# Nanobody variants against trehalose-6-phosphate synthase

Target, trehalose-6-phosphate synthase from Pseudomonadota (possibly a single domain): MPERFLAYEALLEKYPQHHGKIRYTQIAPTSRGDVQAYQDIRHQLENEAGRINGKYGQLGWTPLYYLNQHFDRKLLMKIFRYSDVGLVTPLRDGMNLVAKEYVAAQDPANPGVLVLSQFAGAANELTSALIVNPYDRDEVAAALDRALTMSLAERISRHAEMLDVIVKNDINHWQECFISDLKQIVPRSAESQQRDKVATFPKLA

Starting nanobody, numbered sequentially along the chain: QLQLVESGGGLVQAGGSMRLSCAASRNIELYIMGWHRQAPGKQRELVAKIYRVVTDYADSVKGRFTISRDNTKNTVYLQMNSLKVEDTAVYYCAASELFGSNGYWGQGTQVTVSS

This is the structural model for those sequences.
Amino acid sequence: MPERFLAYEALLEKYPQHHGKIRYTQIAPTSRGDVQAYQDIRHQLENEAGRINGKYGQLGWTPLYYLNQHFDRKLLMKIFRYSDVGLVTPLRDGMNLVAKEYVAAQDPANPGVLVLSQFAGAANELTSALIVNPYDRDEVAAALDRALTMSLAERISRHAEMLDVIVKNDINHWQECFISDLKQIVPRSAESQQRDKVATFPKLA
Amino acid sequence: QLQLVESGGGLVQAGGSMRLSCAASRNIELYIMGWHRQAPGKQRELVAKIYRVVTDYADSVKGRFTISRDNTKNTVYLQMNSLKVEDTAVYYCAASELFGSNGYWGQGTQVTVSS
Repeated sequence: MPERFLAYEALLEKYPQHHGKIRYTQIAPTSRGDVQAYQDIRHQLENEAGRINGKYGQLGWTPLYYLNQHFDRKLLMKIFRYSDVGLVTPLRDGMNLVAKEYVAAQDPANPGVLVLSQFAGAANELTSALIVNPYDRDEVAAALDRALTMSLAERISRHAEMLDVIVKNDINHWQECFISDLKQIVPRSAESQQRDKVATFPKLA
Repeated sequence: QLQLVESGGGLVQAGGSMRLSCAASRNIELYIMGWHRQAPGKQRELVAKIYRVVTDYADSVKGRFTISRDNTKNTVYLQMNSLKVEDTAVYYCAASELFGSNGYWGQGTQVTVSS
């Protein structure tokens, strides 16, 4: 279900001042490419990306990039750091690590804005995000517009509150890290799949 | 492999000041950096931690100790003021991945506060 793409289309329709100035980037890795369900979702997203780009695109501006490729953690954190908005809108509980990674990657002097589903478990901790109902595309579009136009002072304040929570509340995770420093590496397949469903709005130079 | 080397420990009179340094072998921007201490006969305890601009302190050192970092030198500092005999301990630099499972410790530096 391309709910994020439809919310982005609502942004482009209702807030035409963003035309030519923003780019929605959806990263979807090539994992499990032989599973029919993934193939169907990929085709649906490709079709919707093509439709939106065809409807709103201009010479020299492609509103939506759908990138079906793998990015390692280091590169993905850079993409988060240079994105004006992190859109993390699961339709049910999930993507909690991705929301926190987006916030942690930001430059505290010029941070991006997190738009977060009320259904994400992290919404209870990251209350300074712009919290939205992901099924309400007009609400998400309004939150995206607000995120893109938010003053630096407000962005810094919201980011500082969220980063403080992340750092201070992870004492148990910190303790687990020190206990497990026996050179054991924990597989991360589920977390990698969650990160692959985040949309970003990279800052245009 | 992130390597941590502490320096700056030694003997100081009560009420005095001391600055500890922790040099890291790699960029520390995306690590939680911290100081722990272990007094004789006691368990190791968190003193202070820092990630980007966010700091957190143990209650016993708030207002007296300041953690800071210099990303250009990959170095974390602990400025210790108004030292008390109770601050006598081996001080360890620590680094942790915020969302990973890897953690690293330095070898420790002795701080002794005399009355």

All structures and binding effects described here are computed, and none has been measured.

## CDR2 and the neighbouring loops

Round 1. Were the binder to take on Tyr51Phe and Phe99Asn, the predicted result would be a loss of binding. In the starting design, Tyr51 of CDR2 hydrogen-bonds to the backbone of target Ala104, while Phe99 of CDR3 rests on target Leu97, Lys100, Glu101 and Ile166. The variant cannot be placed reliably, and either replacement could be responsible. The starting design remains the baseline.

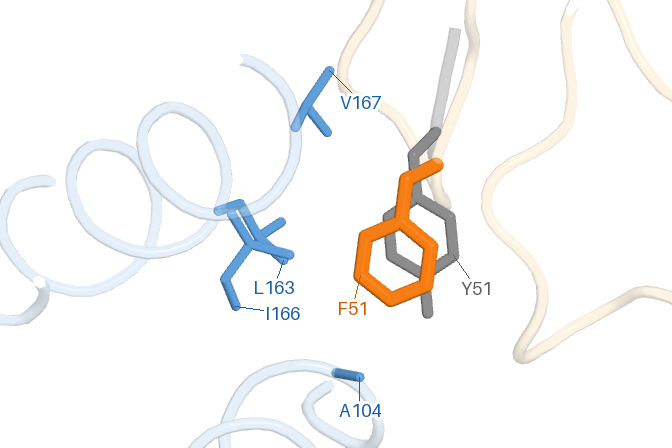
Tyr51Phe, with the old side chain gray, the new one orange, and target Ala104, Leu163, Ile166 and Val167 blue. Only one of the repeated predictions is pictured each time, with dashes for its possible hydrogen bonds; the text counts only contacts that most of the models share.

Round 2. Variant Tyr51Phe, alone this time, behaves in the model as a compromised binder and is dropped. Tyr51 lies against target Ala104, Leu163 and Val167, whereas the variant has no dependable pose. Phenylalanine lacks only the hydroxyl, which suggests that the hydrogen bond to target Ala104 helps anchor the ring.

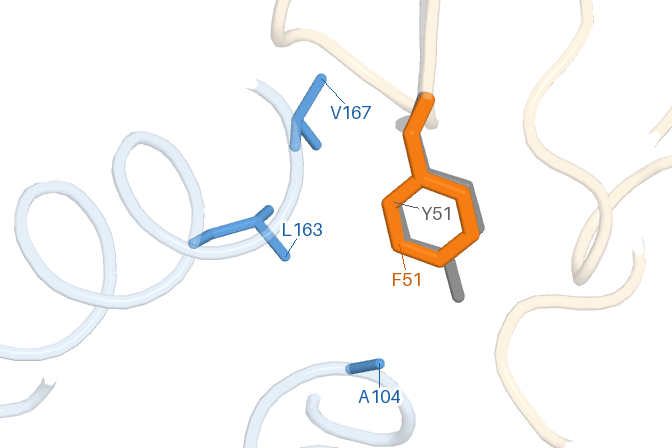
Tyr51Phe beside target Ala104, Leu163 and Val167.

Round 3. Should the binder carry Asp56Thr and Asn102Asp, its predicted affinity will hold about steady. In CDR2, Asp56 leans on target Lys168, while threonine only grazes target Val167. In CDR3, position 102 gives up a faint contact with target Cys177. Elsewhere, binder Glu97 gains a salt bridge to target Arg73 and binder Arg52 loses its hydrogen bond to target Ala104, changes that may cancel. Neither replacement is kept.

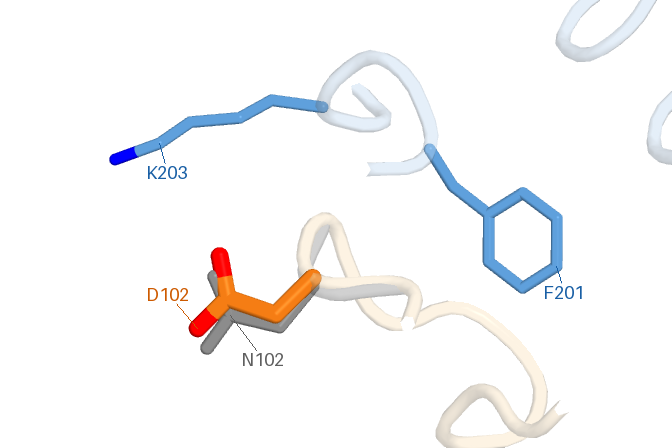
Asn102Asp with target Phe201 and Lys203, the old binder overlaid on the new pose.

## Around target Trp174 and Val167

Round 4. Were the binder to take on Ile32Leu and Asp56Val, the result would be an improvement in predicted binding. Leu32 in CDR1 meets target Trp174 as isoleucine does, and Val56 stays against target Lys168. Binder Lys49 now reaches that tryptophan, binder Ser96 leaves it for a hydrogen bond to target His173, and binder Glu97 pairs with target Arg73. The benefit may come from this resettling, although neither replacement can be credited alone. Both enter the baseline.

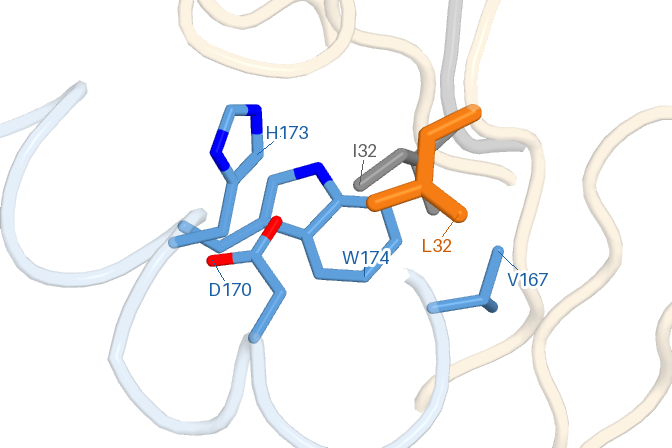
Ile32Leu among target Val167, Asp170, His173 and Trp174.

Round 5. The variant with Ala95Ile and Phe99Ser is modelled as roughly equivalent to the baseline. Position 95 in CDR3 loses its slight contact with target Trp174. Ser99 trades the ring's packing for a hydrogen bond from its backbone to target Asp170. Binder Leu98 settles onto target Ile166 and Val167, perhaps making up for the missing ring. The baseline is unchanged.

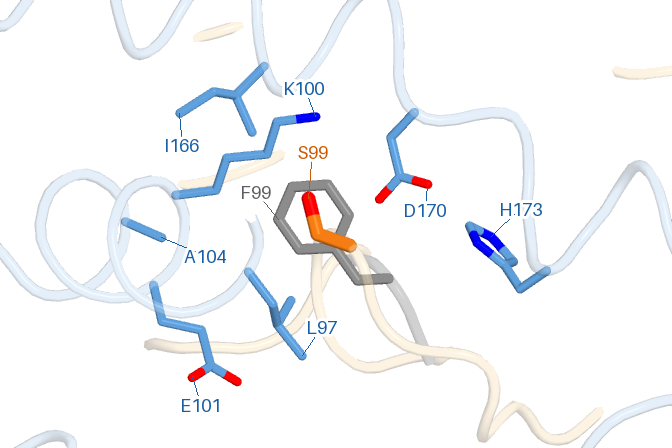
Phe99Ser with target Leu97, Lys100, Glu101, Ala104, Ile166, Asp170 and His173.

Round 6. Should the binder carry Leu32Trp and Ser96Tyr, its predicted affinity will fall sharply. Leu32 and Ser96 sit against target Trp174 and His173, respectively. Two large aromatic side chains probably crowd this stretch of helix, although no trustworthy pose is available to confirm it. The pair is discarded.

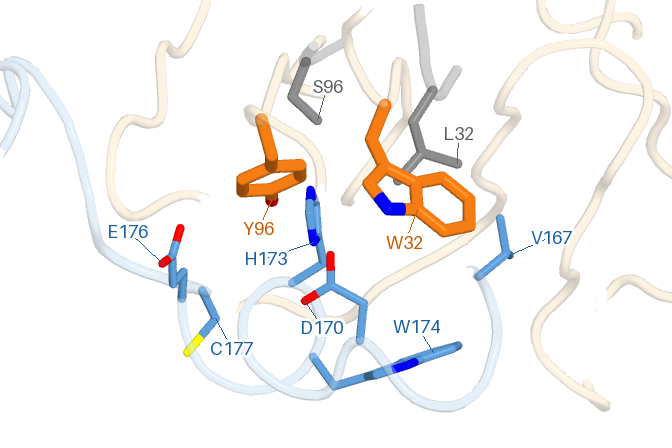
Leu32Trp and Ser96Tyr with target Val167, Asp170, His173, Trp174, Glu176 and Cys177.

Round 7. Were the binder to take on Leu32Asp and Tyr51Asn, a large loss of binding would be expected. Aspartate puts a charge where leucine covers target Trp174. Asparagine seems too short and polar to reproduce the tyrosine's contacts with target Ala104, Leu163 and Val167. Either could explain why the variant finds no convincing placement, and neither is retained.

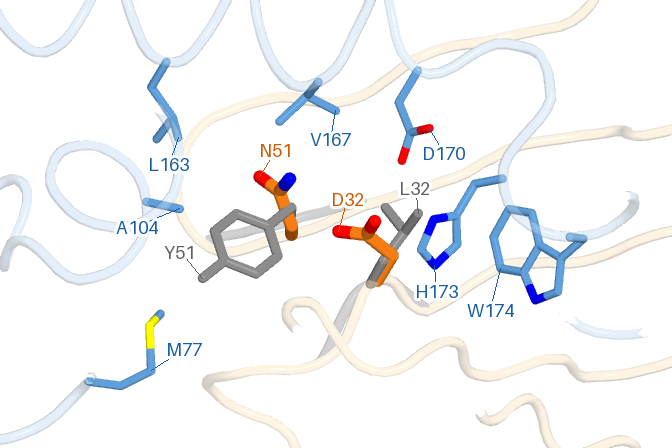
Tyr51Asn and Leu32Asp overlaid on the earlier design's pose, with target Met77, Ala104, Leu163, Val167, Asp170, His173 and Trp174.

Round 8. The variant with Val54Tyr and Gly100Tyr behaves in the model as a severely compromised binder and is set aside. Val54 in CDR2 fits against target Leu163, Asp164 and Val167, while Gly100 in CDR3 only brushes target His173 and Cys177. Added bulk at the already packed position 54 is a plausible cause, but the pose is uncertain and the two effects cannot be separated.

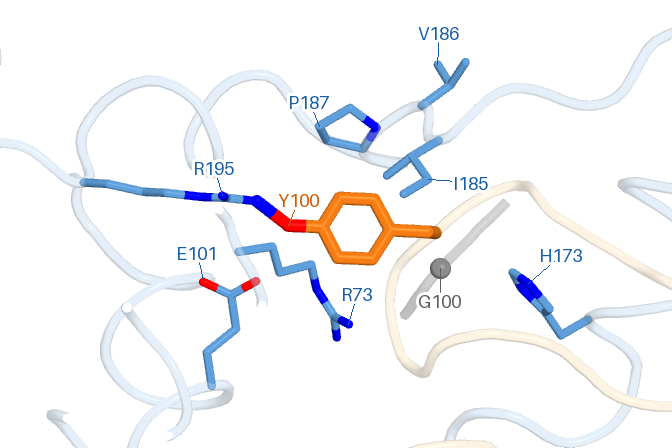
Gly100Tyr with target Arg73, Glu101, His173, Ile185, Val186, Pro187 and Arg195.

## Around target Arg73, Arg81 and Pro108

Round 9. Should the binder carry Glu29Asp and Phe99Leu, its computed affinity will stay about the same. Both replacements preserve the local chemistry. Asp29 in CDR1 keeps the salt bridge to target Arg81. Leu99 covers target Leu97, Lys100, Glu101 and Ile166 as phenylalanine does, and its backbone bonds to target Arg188. Neither is carried forward.

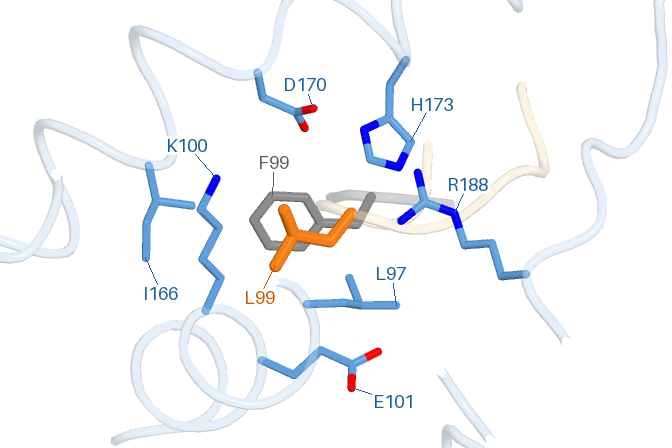
Phe99Leu with target Leu97, Lys100, Glu101, Ile166, Asp170, His173 and Arg188.

Round 10. Were the binder to take on Glu29Phe and Leu98Ile, the predicted result would be weaker binding. Phe29 lies against target Arg81 but cannot form glutamate's salt bridge. Ile98 loses leucine's backbone hydrogen bond to target Arg73 and makes only glancing contacts. Either lost polar interaction may contribute, and the baseline stands.

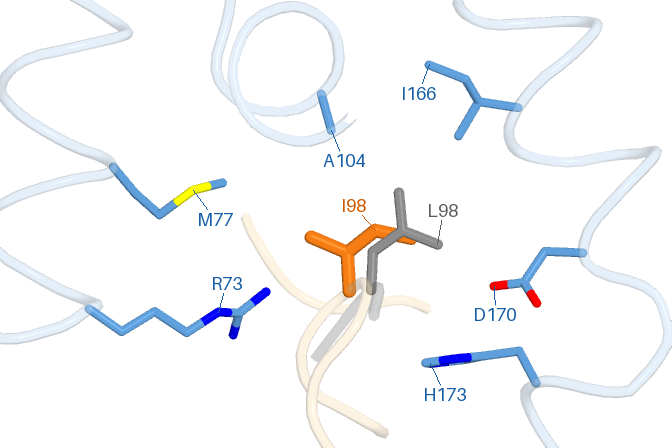
Leu98Ile with target Arg73, Met77, Ala104, Ile166, Asp170 and His173.

Round 11. The variant with Val53Ile and Glu97Tyr is predicted to bind much like the baseline and is not adopted. Ile53 in CDR2 touches target Pro108, as valine does. Tyr97 gives up the salt bridge to target Arg73, but lies along that arginine and hydrogen-bonds to target Glu101, apparently an even exchange.

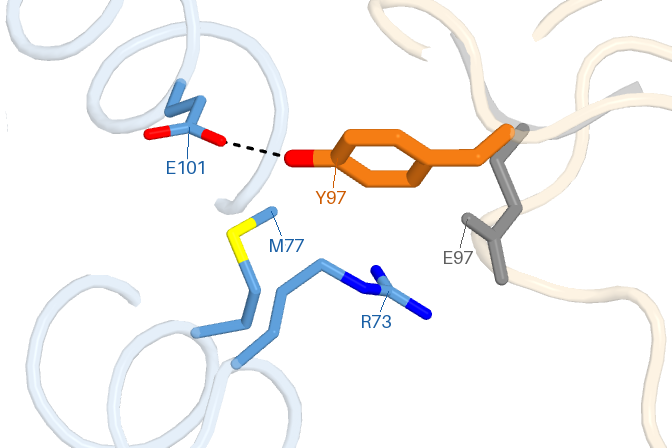
Glu97Tyr beside target Arg73, Met77 and Glu101.

Round 12. Should the binder carry Arg52Leu, its predicted affinity will rise. Arg52 in CDR2 hydrogen-bonds to the backbone of target Ala104 and Gln106, but also holds a positive charge near target Arg81. Leucine forfeits those bonds and keeps the contacts with target Pro108 and Leu163. Relief from charge repulsion, together with a side chain suited to this nonpolar patch, probably outweighs the lost bonds. Leu52 joins the baseline.

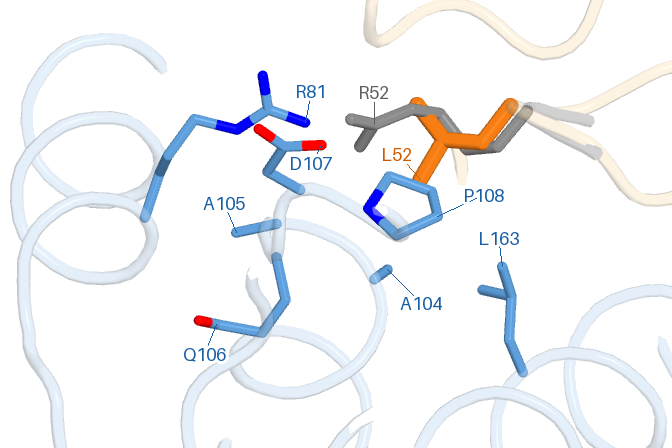
Arg52Leu with target Arg81, Ala104, Ala105, Gln106, Asp107, Pro108 and Leu163.

## The CDR3 and CDR2 contact patches

Round 13. Were the binder to take on Leu32Ile and Gly100Leu, essentially no change in binding would be expected. Ile32 keeps leucine's contact with target Trp174 but not with His173. Leu100 rests on target Arg73, which glycine hardly reaches, and binder Ser101 and Asn102 engage target Val186 and Ile185. The contacts do not explain why these additions bring no net gain. The baseline stays as it is.

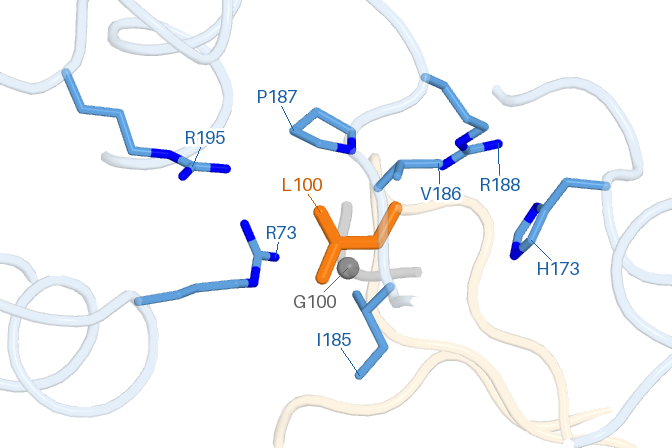
Gly100Leu with target Arg73, His173, Ile185, Val186, Pro187, Arg188 and Arg195.

Round 14. The variant with Val53Met and Gly100Tyr behaves in the model as an improved binder and becomes the baseline. The longer, flexible Met53 extends valine's contact with target Pro108 to Ala160 and Leu163. Where glycine offers little, Tyr100 lies against target Arg73 and Pro187 and hydrogen-bonds to target Glu101 and Arg195. The backbones of binder Phe99 and Ser101 also pair with those of target Arg188 and Val186. Either replacement may supply the gain. Since Tyr100 is accommodated here, Val54Tyr looks the likelier problem in round 8, although the baselines differ.

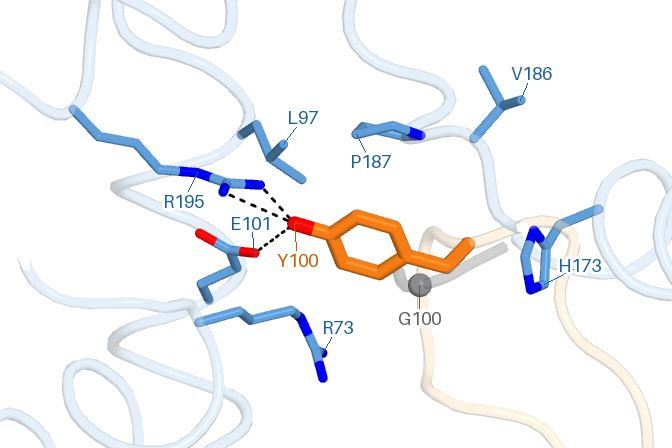
Gly100Tyr with target Arg73, Leu97, Glu101, His173, Val186, Pro187 and Arg195.

Round 15. Should the binder carry Phe99Leu and Asn102Ser, its modelled affinity will remain roughly level. Leu99 still meets target Leu97, Lys100 and Glu101 but no longer Ala104 or Ile166, the latter now covered by binder Leu98. Ser102 keeps asparagine's contact with target Ile185. CDR3 appears to absorb the smaller side chains, and neither is kept.

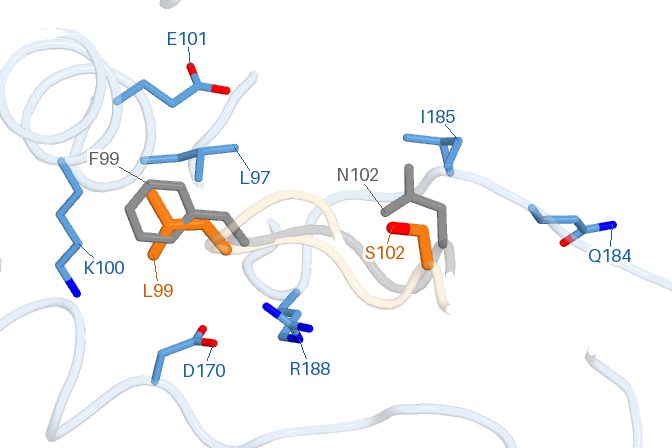
Phe99Leu and Asn102Ser with target Leu97, Lys100, Glu101, Asp170, Gln184, Ile185 and Arg188.

Round 16. Were the binder to take on Tyr51Val, the predicted result would be a large loss of binding. Valine has neither the hydroxyl that bonds to target Ala104 nor the ring that spans target Leu163 and Val167, and no reliable pose emerges. Together with the milder loss for phenylalanine, this suggests that both parts of tyrosine matter. Tyr51 stays.

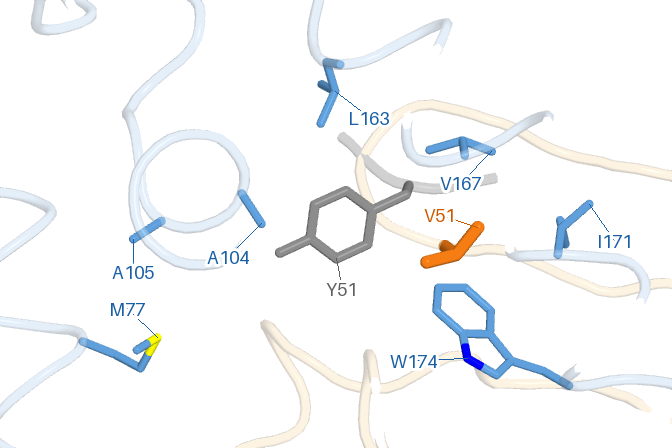
Tyr51Val with target Met77, Ala104, Ala105, Leu163, Val167, Ile171 and Trp174.

## What the target wants from a binder

The best design is that of round 14, which carries Ile32Leu, Arg52Leu, Val53Met, Asp56Val and Gly100Tyr. It is predicted to bind far better than the starting nanobody, and its interface is modelled with confidence.

Its sequence: QLQLVESGGGLVQAGGSMRLSCAASRNIELYLMGWHRQAPGKQRELVAKIYLMVTVYADSVKGRFTISRDNTKNTVYLQMNSLKVEDTAVYYCAASELFYSNGYWGQGTQVTVSS

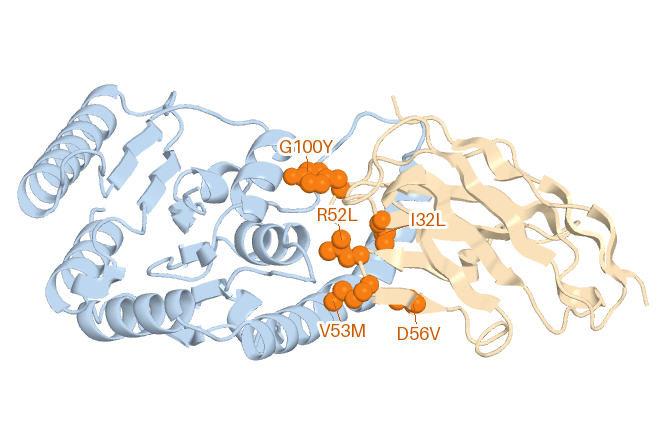
The whole final complex, with the target pale blue, the binder pale orange and side chains that differ from the start as orange spheres.

The predictions favor a largely nonpolar CDR2 built around Tyr51, whose hydroxyl reaches the backbone of target Ala104. Binder Leu52, Met53 and Val54 together cover target Pro108, Ala160, Leu163 and Val167, with binder Val56 against target Lys168. In CDR1, they favor leucine or isoleucine at 32 against target Trp174, and an acidic residue at 29 facing target Arg81.

In CDR3, the favored design has Tyr100, which combines packing with hydrogen bonds, though its benefit is seen only alongside Met53. Binder positions 97, 99 and 102 appear more tolerant.

The predictions argue most directly against replacing Tyr51 or placing a positive charge at binder position 52. Evidence from paired replacements, which is less certain, also discourages bulky aromatics at 32, 54 and 96, a negative charge at 32, and combining loss of the acid at 29 with isoleucine at 98.